Researcher: What surface does this nanobody cover on its target, an antibiotic biosynthesis monooxygenase family protein from Pseudomonadota? Both chains are numbered sequentially.

Target: MDETSPVERQLAAEAAPAVLINLLTLDGADKARFPEAWTGDARFMRRQPGIIPTQLHRAIGESPTCLNHALWESTGTFRAAFTHPEFTARLSAYPSTAVASLHLFQQVAANGICAG

Starting binder: QVQLVESGGGVVQTGDSLMLSCTVSGHYSSSYPSGWFRQTPRKQREFVAAILGGGLLEIYGNSVKGRFTVSRDNAKNMVYLRMNSLKPEDTAVYFCAVATTNDIFFVLSHKYKYWGQGTQVTVSS

A model of the two together, with the target as the first chain:
Amino acid sequence: MDETSPVERQLAAEAAPAVLINLLTLDGADKARFPEAWTGDARFMRRQPGIIPTQLHRAIGESPTCLNHALWESTGTFRAAFTHPEFTARLSAYPSTAVASLHLFQQVAANGICAG
Amino acid sequence: QVQLVESGGGVVQTGDSLMLSCTVSGHYSSSYPSGWFRQTPRKQREFVAAILGGGLLEIYGNSVKGRFTVSRDNAKNMVYLRMNSLKPEDTAVYFCAVATTNDIFFVLSHKYKYWGQGTQVTVSS
């Protein structure tokens, strides 16, 4: 969904809390460098207002996909961090083959199944 | 084909303001980011600013945040860069560019497919 991602509209909307899901793909040769680049971003993000700690996941097997999952107090707190010049400067540390699919979600309750 | 033409460059003094314009013509969707980059003879192209396709988010490089403003007028197919409080370090050729994707790596020049020829900005001390 990279050509028509609604993330800009999501960042402009008001929602609280907001769940961030970011799927990243990398060339296999670059996969080893991803944890170092992400660690720098994660240290910056952990200092930002409104974040609950992030979790990085690696795809099982040889898939080049990684998943970053985080909870933010609101779309507004994530927007402030996302547009911060320090964050945007750190994006250059990612391999040139990196592609990200970022989306914001709200938790929903389903009675007897999940609390929301 | 998509063609971009920058204008508004020139020679100015430290502390001055300048507005760059970029006309975008051809088959282009304004739903993707538009960006400004700059280059000096001895350095790689530096990210300056970008405005996302919906016009709702503006992103700035660390060296220009608070001094420069990017904007877009989709009805006129124009992208603008207002540069305030100019410094000699801002001297460069400024390029506008448009992307064909919406991923988060819009600060990286290789994510932009179409580029203008550049306009020179020179800031005297």
């Amino acid at each position: 969904m990279d050509e028509t991602s609604p993330v800009e509209r999501q960042l402009a909307a008001e929602a609280a809390p907001a769940v961030l899901i970011n799927l990243l793909t990398l060339d296999g040769a670059d996969k080893a460098r991803f944890p170092e680049a992400w660690t720098g971003d994660a240290r910056f993000m952990r200092r930002q207002p409104g974040i609950i700690p992030t979790q990085l996941h690696r795809a099982i097997g040889e898939s080049p996909t990684c998943l970053n999952h985080a909870l933010w107090e609101s779309t507004g707190t994530f927007r402030a961090a996302f547009t911060h010049p320090e964050f945007t400067a750190r994006l250059s540390a990612y391999p040139s083959t990196a592609v990200a699919s970022l989306h914001l979600f709200q938790q929903v309750a389903a009675n007897g199944i999940c609390a929301g | 084909q998509v063609q971009l033409v920058e204008s508004g460059g020139g020679v100015v003094q430290t502390g001055d303001s300048l507005m760059l314009s970029c006309t975008v013509s051809g088959h282009y969707s304004s739903s993707y980011p538009s960006g400004w980059f700059r280059q000096t003879p001895r350095k790689q192209r530096e990210f300056v600013a970008a405005i996302l396709g919906g016009g709702l988010l503006e992103i700035y490089g660390n060296s220009v945040k608070g001094r420069f403003t990017v904007s877009r007028d989709n009805a006129k197919n124009m992208v603008y860069l207002r540069m305030n409080s100019l410094k000699p370090e801002d001297t460069a050729v400024y390029f506008c560019a448009v992307a064909t994707t919406n991923d988060i790596f819009f600060v990286l020049s290789h994510k932009y497919k179409y580029w203008g020829q550049g306009t020179q900005v020179t800031v005297s001390s």

Modeller: CDR2 wraps target E8 on an N-terminal helix, while CDR3 covers a largely hydrophobic patch around target F82, L91 and A100, plus the adjoining loop. All structures and outcomes here are computed, with no measurements behind them.

Researcher: Binder L52 rests against target E8, and binder H110 hydrogen-bonds to target S96's backbone. Which way does L52→N/H110→I move binding?

Modeller: Predicted binding deteriorates sharply, so the starting design remains the current lead. No reliable pose emerges. Isoleucine's side chain cannot hydrogen-bond, which may matter, but either mutation could be responsible.

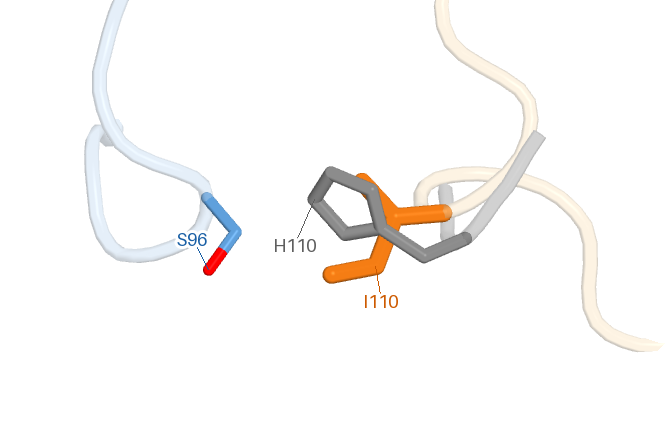
H110→I overlaid on the earlier pose, with the old side chain gray, the new one orange and target S96 blue. Dashes in these pictures mark polar contacts in a single prediction; the text follows the consensus of the predictions, so the two can differ.

Researcher: Binder G53's backbone bonds to target E8, and binder V107 touches target T88 and L91. Would G53→L/V107→I outperform the current lead?

Modeller: No, it is predicted to underperform and is dropped. Its placement is uncertain, though extra bulk might crowd either site.

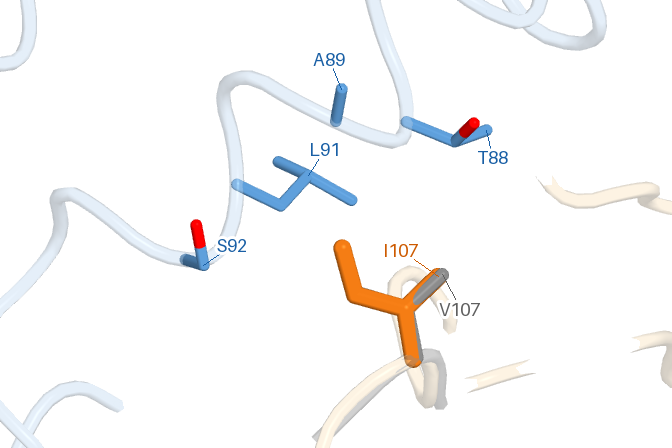
V107→I overlaid on the earlier pose, near target T88, L91 and S92.

Researcher: Binder G55's backbone also bonds to target E8, and binder F106 meets target F82. Does G55→R/F106→L lose affinity?

Modeller: No, predicted affinity is preserved, but tied candidates are not carried forward. R55 keeps the backbone bond, while L106 has no lasting contact, suggesting that ring is dispensable.

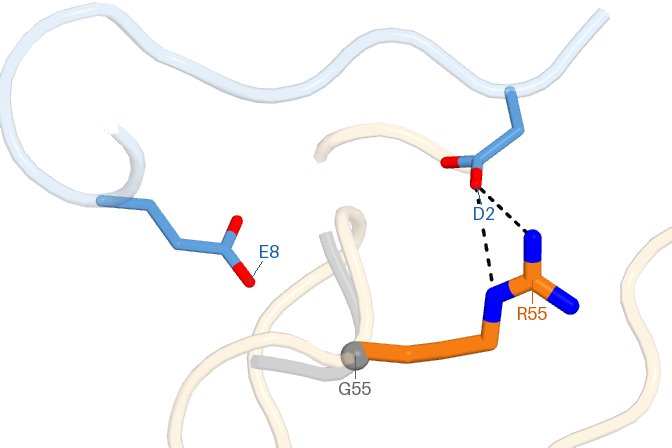
G55→R near target D2 and E8.

Researcher: Binder E58 has no stable contact, and binder L108 touches target S92. How does E58→Y/L108→F shift binding?

Modeller: No real shift is predicted. Y58 stays unengaged, while F108 spreads across target S92, Y94, P95 and S96. Several CDR2 bonds to target E8 disappear, possibly offsetting that gain.

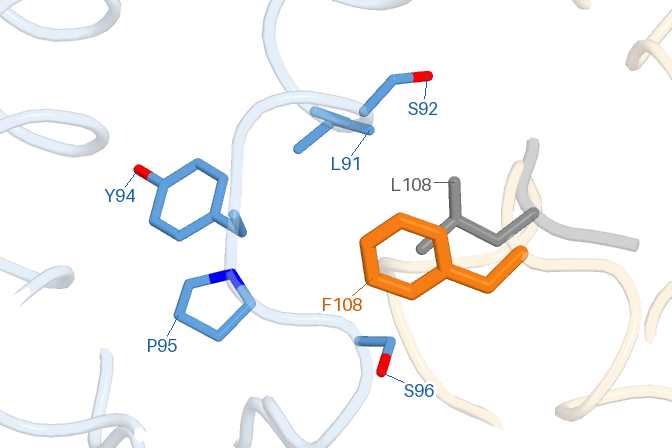
L108→F near target S92, Y94, P95 and S96.

Researcher: G55→R/D103→R replaces the glycine bonded to target E8 and an aspartate grazing target V99 and A100. Would it beat the current lead?

Modeller: No, it is predicted to fall far behind, with no dependable pose, and is discarded. R55 is tolerated alongside L106, so I suspect the charge reversal at binder position 103, though no candidate isolates it.

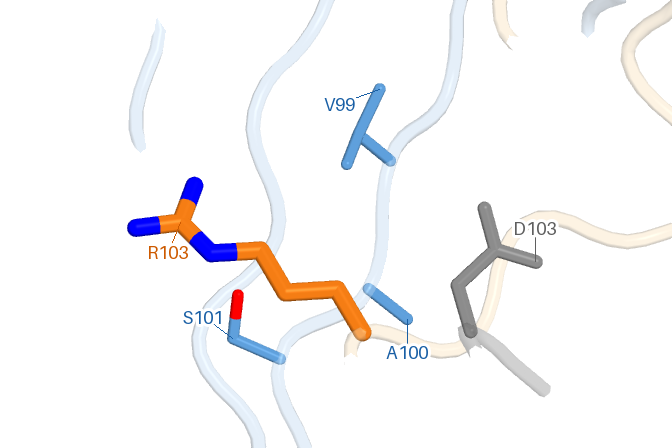
D103→R near target V99, A100 and S101.

Researcher: Binder F105 nestles among target L24, L91, Y94, A98, V99 and A100. Does F105→L cost affinity?

Modeller: No, modelled affinity holds, and the lead stands. Leucine gives up target L24 and V99, while binder D103 picks up the latter. A smaller hydrophobic group apparently suffices.

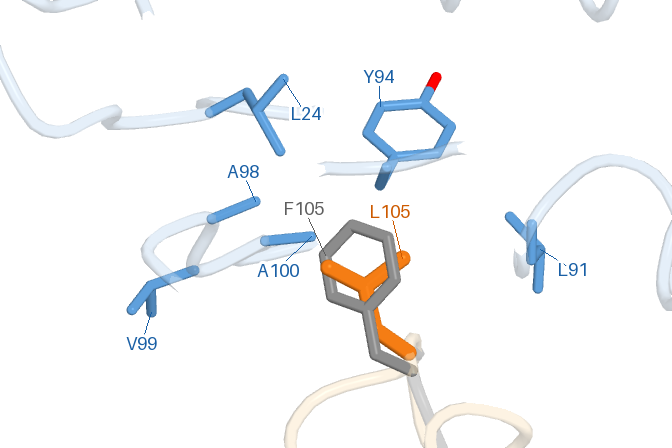
F105→L among target L24, L91, Y94 and A98 to A100.

Researcher: Binder G55 and L57 both bond to target E8 through their backbones, and the leucine lies against target E8, L11 and R79. What does G55→A/L57→N do?

Modeller: Predicted binding deteriorates greatly, so neither mutation is kept. There is no trustworthy pose. Asparagine may suit the leucine's site poorly, or alanine may strain the turn, although arginine is tolerated there.

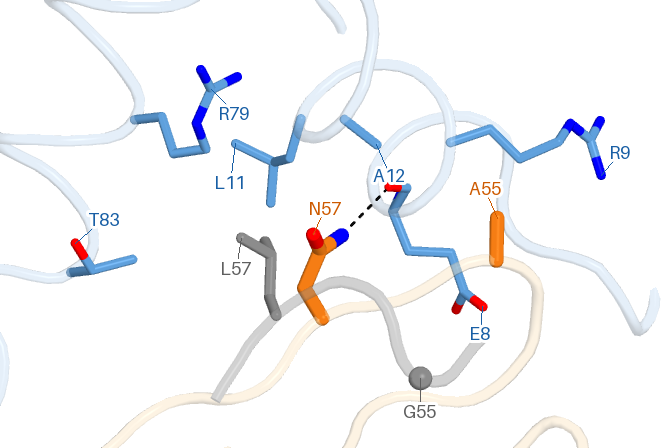
G55→A/L57→N near target E8, L11, A12 and R79.

Researcher: L52→K/F105→M changes the leucine against target E8 and the ring in the hydrophobic patch. Would this candidate do better?

Modeller: No, a tie is predicted. K52 forms a salt bridge with target E8, but several backbone bonds to that glutamate vanish, perhaps cancelling the benefit. M105 retains target Y94, A98 and A100.

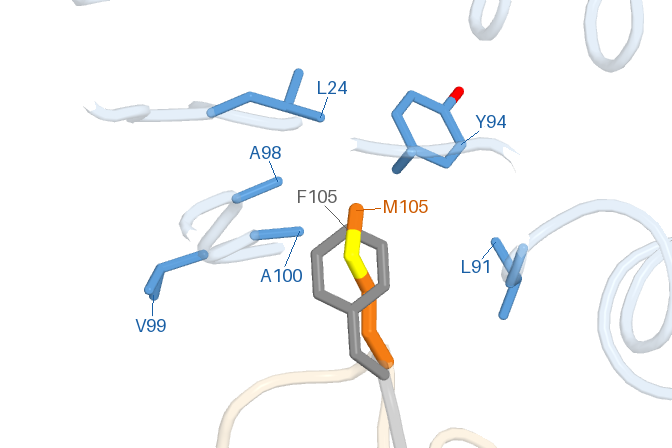
F105→M among target L24, L91, Y94 and A98 to A100.

Researcher: Does G55→N alone, at that glycine bonded to target E8, lose affinity?

Modeller: No, computed affinity is about the same, leaving the lead unchanged. Binder residues 54 to 57 all lose their backbone bonds to target E8, so the full network seems unnecessary.

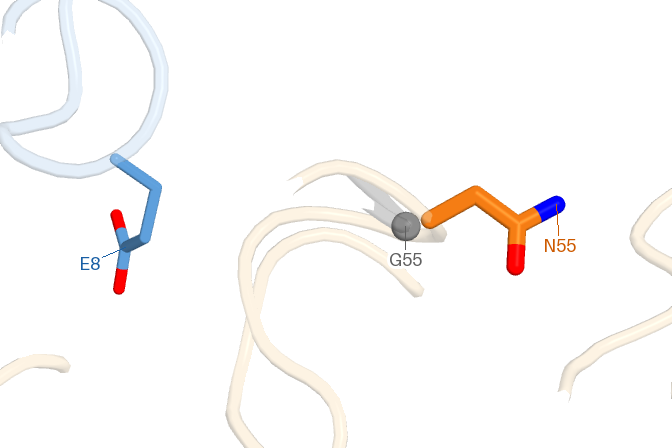
G55→N beside target E8.

Researcher: Binder L56 bonds to target E8 and touches target E8, R9 and A12. Binder I59 meets target T83 and T88. Where does L56→Y/I59→V take binding?

Modeller: Neither up nor down in the prediction. Y56 keeps the packing, V59 retains only target T83, and several bonds to target E8 go. Binder F106 gains target T88 and L91, which may compensate.

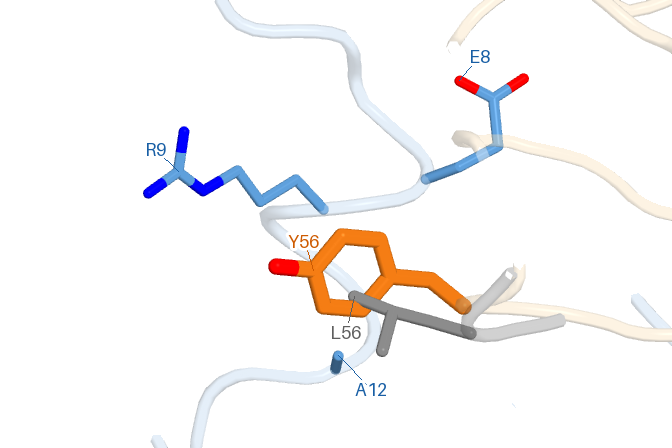
L56→Y near target E8, R9 and A12.

Researcher: L57→N/F105→W replaces the leucine against target E8, L11 and R79 and enlarges the ring in the hydrophobic patch. Would it outperform the current lead?

Modeller: No, it is predicted to do far worse and is dropped, with no credible pose. Both N57 candidates fare badly, suggesting this position needs a nonpolar side chain, though tryptophan could also be too large.

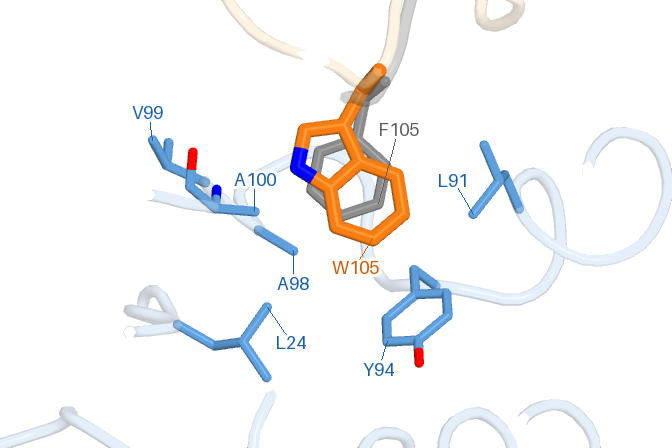
F105→W among target L24, L91, Y94 and A98 to A100.

Researcher: Binder L108 touches target S92, and binder H110 rests on target S96, bonding to its backbone. Does L108→K/H110→N sacrifice affinity?

Modeller: No, it gains predicted affinity and becomes the current lead. K108 hydrogen-bonds to the backbone of target S92 and Y94, while N110 preserves histidine's contacts. Lysine's amine plausibly suits exposed carbonyls, but either mutation could contribute.

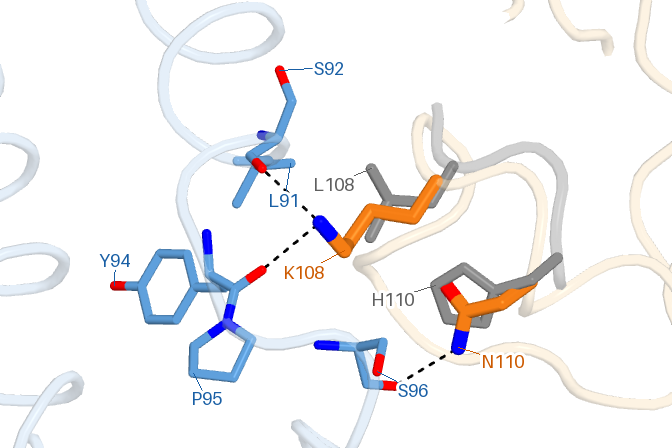
L108→K/H110→N along target S92, Y94, P95 and S96.

Researcher: Binder L57 bonds to target E8 and contacts target E8, L11 and R79. Which way does L57→I move binding?

Modeller: Predicted binding improves, making this the current lead. I57 leaves target E8 and sits against target L11, A12 and R79. Binder I59, D103 and I104 gain target F82, A100 and L91, respectively. The differently branched, still nonpolar side chain may seat both loops better.

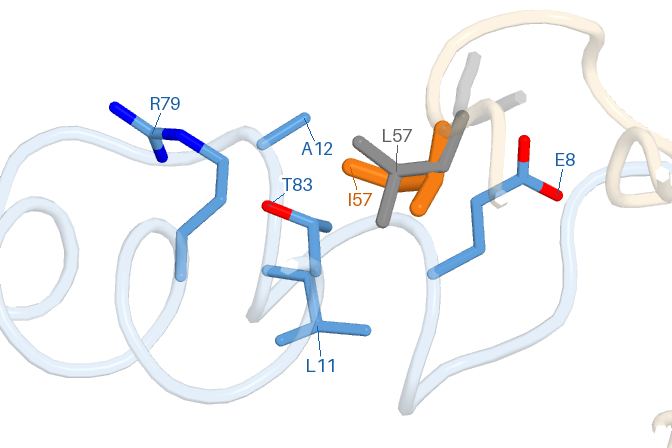
L57→I near target E8, L11, A12 and R79.

Researcher: Binder G54's backbone bonds to target E8. Would G54→Y beat the current lead?

Modeller: No, they are expected to tie, so glycine stays. Tyrosine keeps the bond and adds packing against target E8 and R9, contacts that bring no evident benefit.

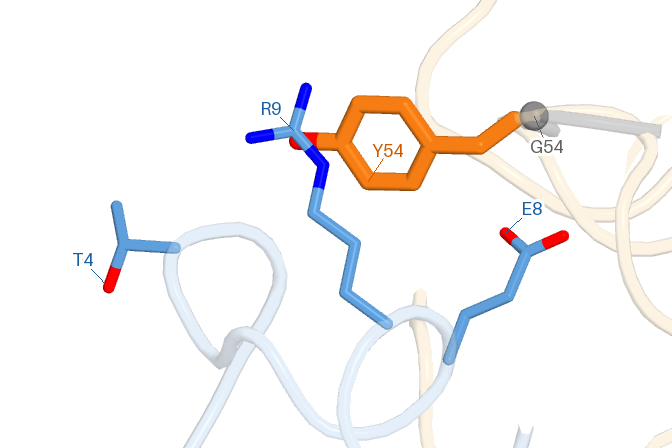
G54→Y near target T4, E8 and R9.

Researcher: Binder S30, in CDR1, brushes target E3, and binder I59 now touches target F82, T83 and T88. Does S30→A/I59→F lose affinity?

Modeller: No, predicted affinity rises, and both mutations join the lead. A30 has no persistent contact. F59 lies against target F82 and T83, while binder F106 leaves target F82. Aromatic packing may help, but the contacts alone don't explain the gain or separate the mutations.

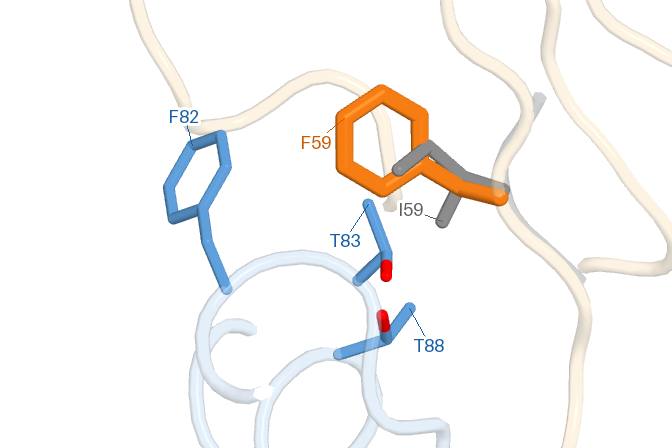
I59→F near target F82, T83 and T88.

Researcher: Binder K108 bonds to the backbone of target S92 and Y94 and touches target S96. How does K108→Y affect binding?

Modeller: Predicted binding hardly moves, so lysine stays. Tyrosine lies against target T88 and L91 instead, and binder I104 shifts toward target V7. The new packing may substitute for lysine's bonds.

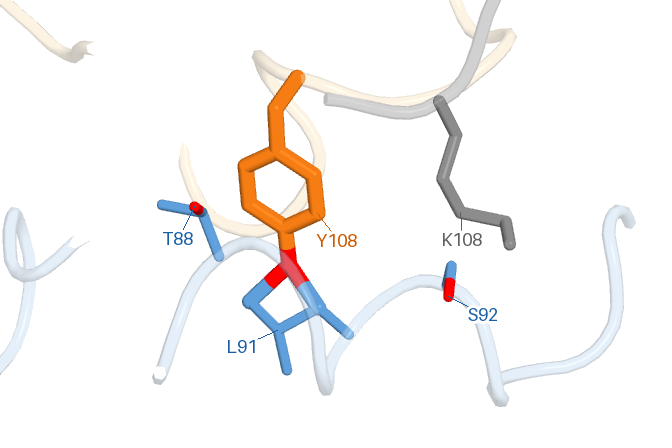
K108→Y near target T88, L91 and S92, with the old binder overlaid on the new pose.

Researcher: Binder S29, in CDR1, has no consistent target contact. Would S29→G outperform the current lead?

Modeller: No, the prediction is a tie, and serine stays. Glycine makes no stable contact either, which probably explains it, although binder D103 loses target A100 and binder I104 loses target L91.

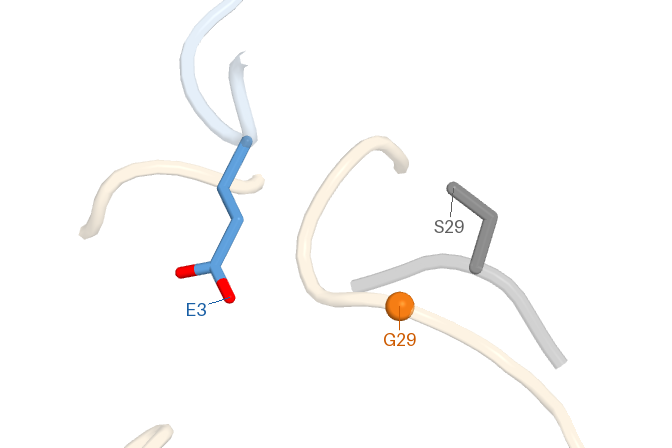
S29→G with target E3.

Researcher: Which design is best overall?

Modeller: The one carrying S30→A/L57→I/I59→F/L108→K/H110→N. It is predicted to bind far better than the start, with moderate confidence in its interface.

Final binder: QVQLVESGGGVVQTGDSLMLSCTVSGHYSASYPSGWFRQTPRKQREFVAAILGGGLIEFYGNSVKGRFTVSRDNAKNMVYLRMNSLKPEDTAVYFCAVATTNDIFFVKSNKYKYWGQGTQVTVSS

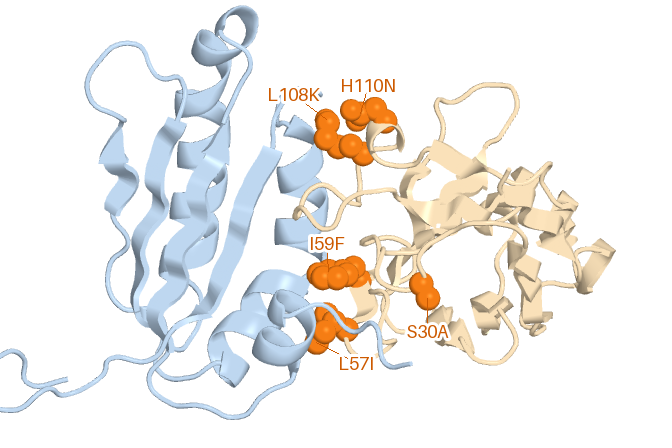
The final complex, with the target pale blue, the binder pale orange and mutated side chains as orange spheres.

Researcher: What does this target want from a binder?

Modeller: The predictions favor a CDR2 turn offering backbone bonds to target E8, though some are expendable, and a branched nonpolar residue, preferably isoleucine, at binder position 57 against target L11, A12 and R79. Binder I104, F105 and V107 cover the hydrophobic patch, with leucine or methionine tolerated at 105.

They also favor an aromatic at binder position 59 beside target F82, and hydrogen-bonding side chains at binder 108 and 110 along the backbone of target S92 to S96. Those preferences come from paired mutations, and tyrosine serves about as well at 108.

In the binder, they argue against asparagine at 57 and, more tentatively, arginine at 103, as well as the pairs L52→N/H110→I and G53→L/V107→I.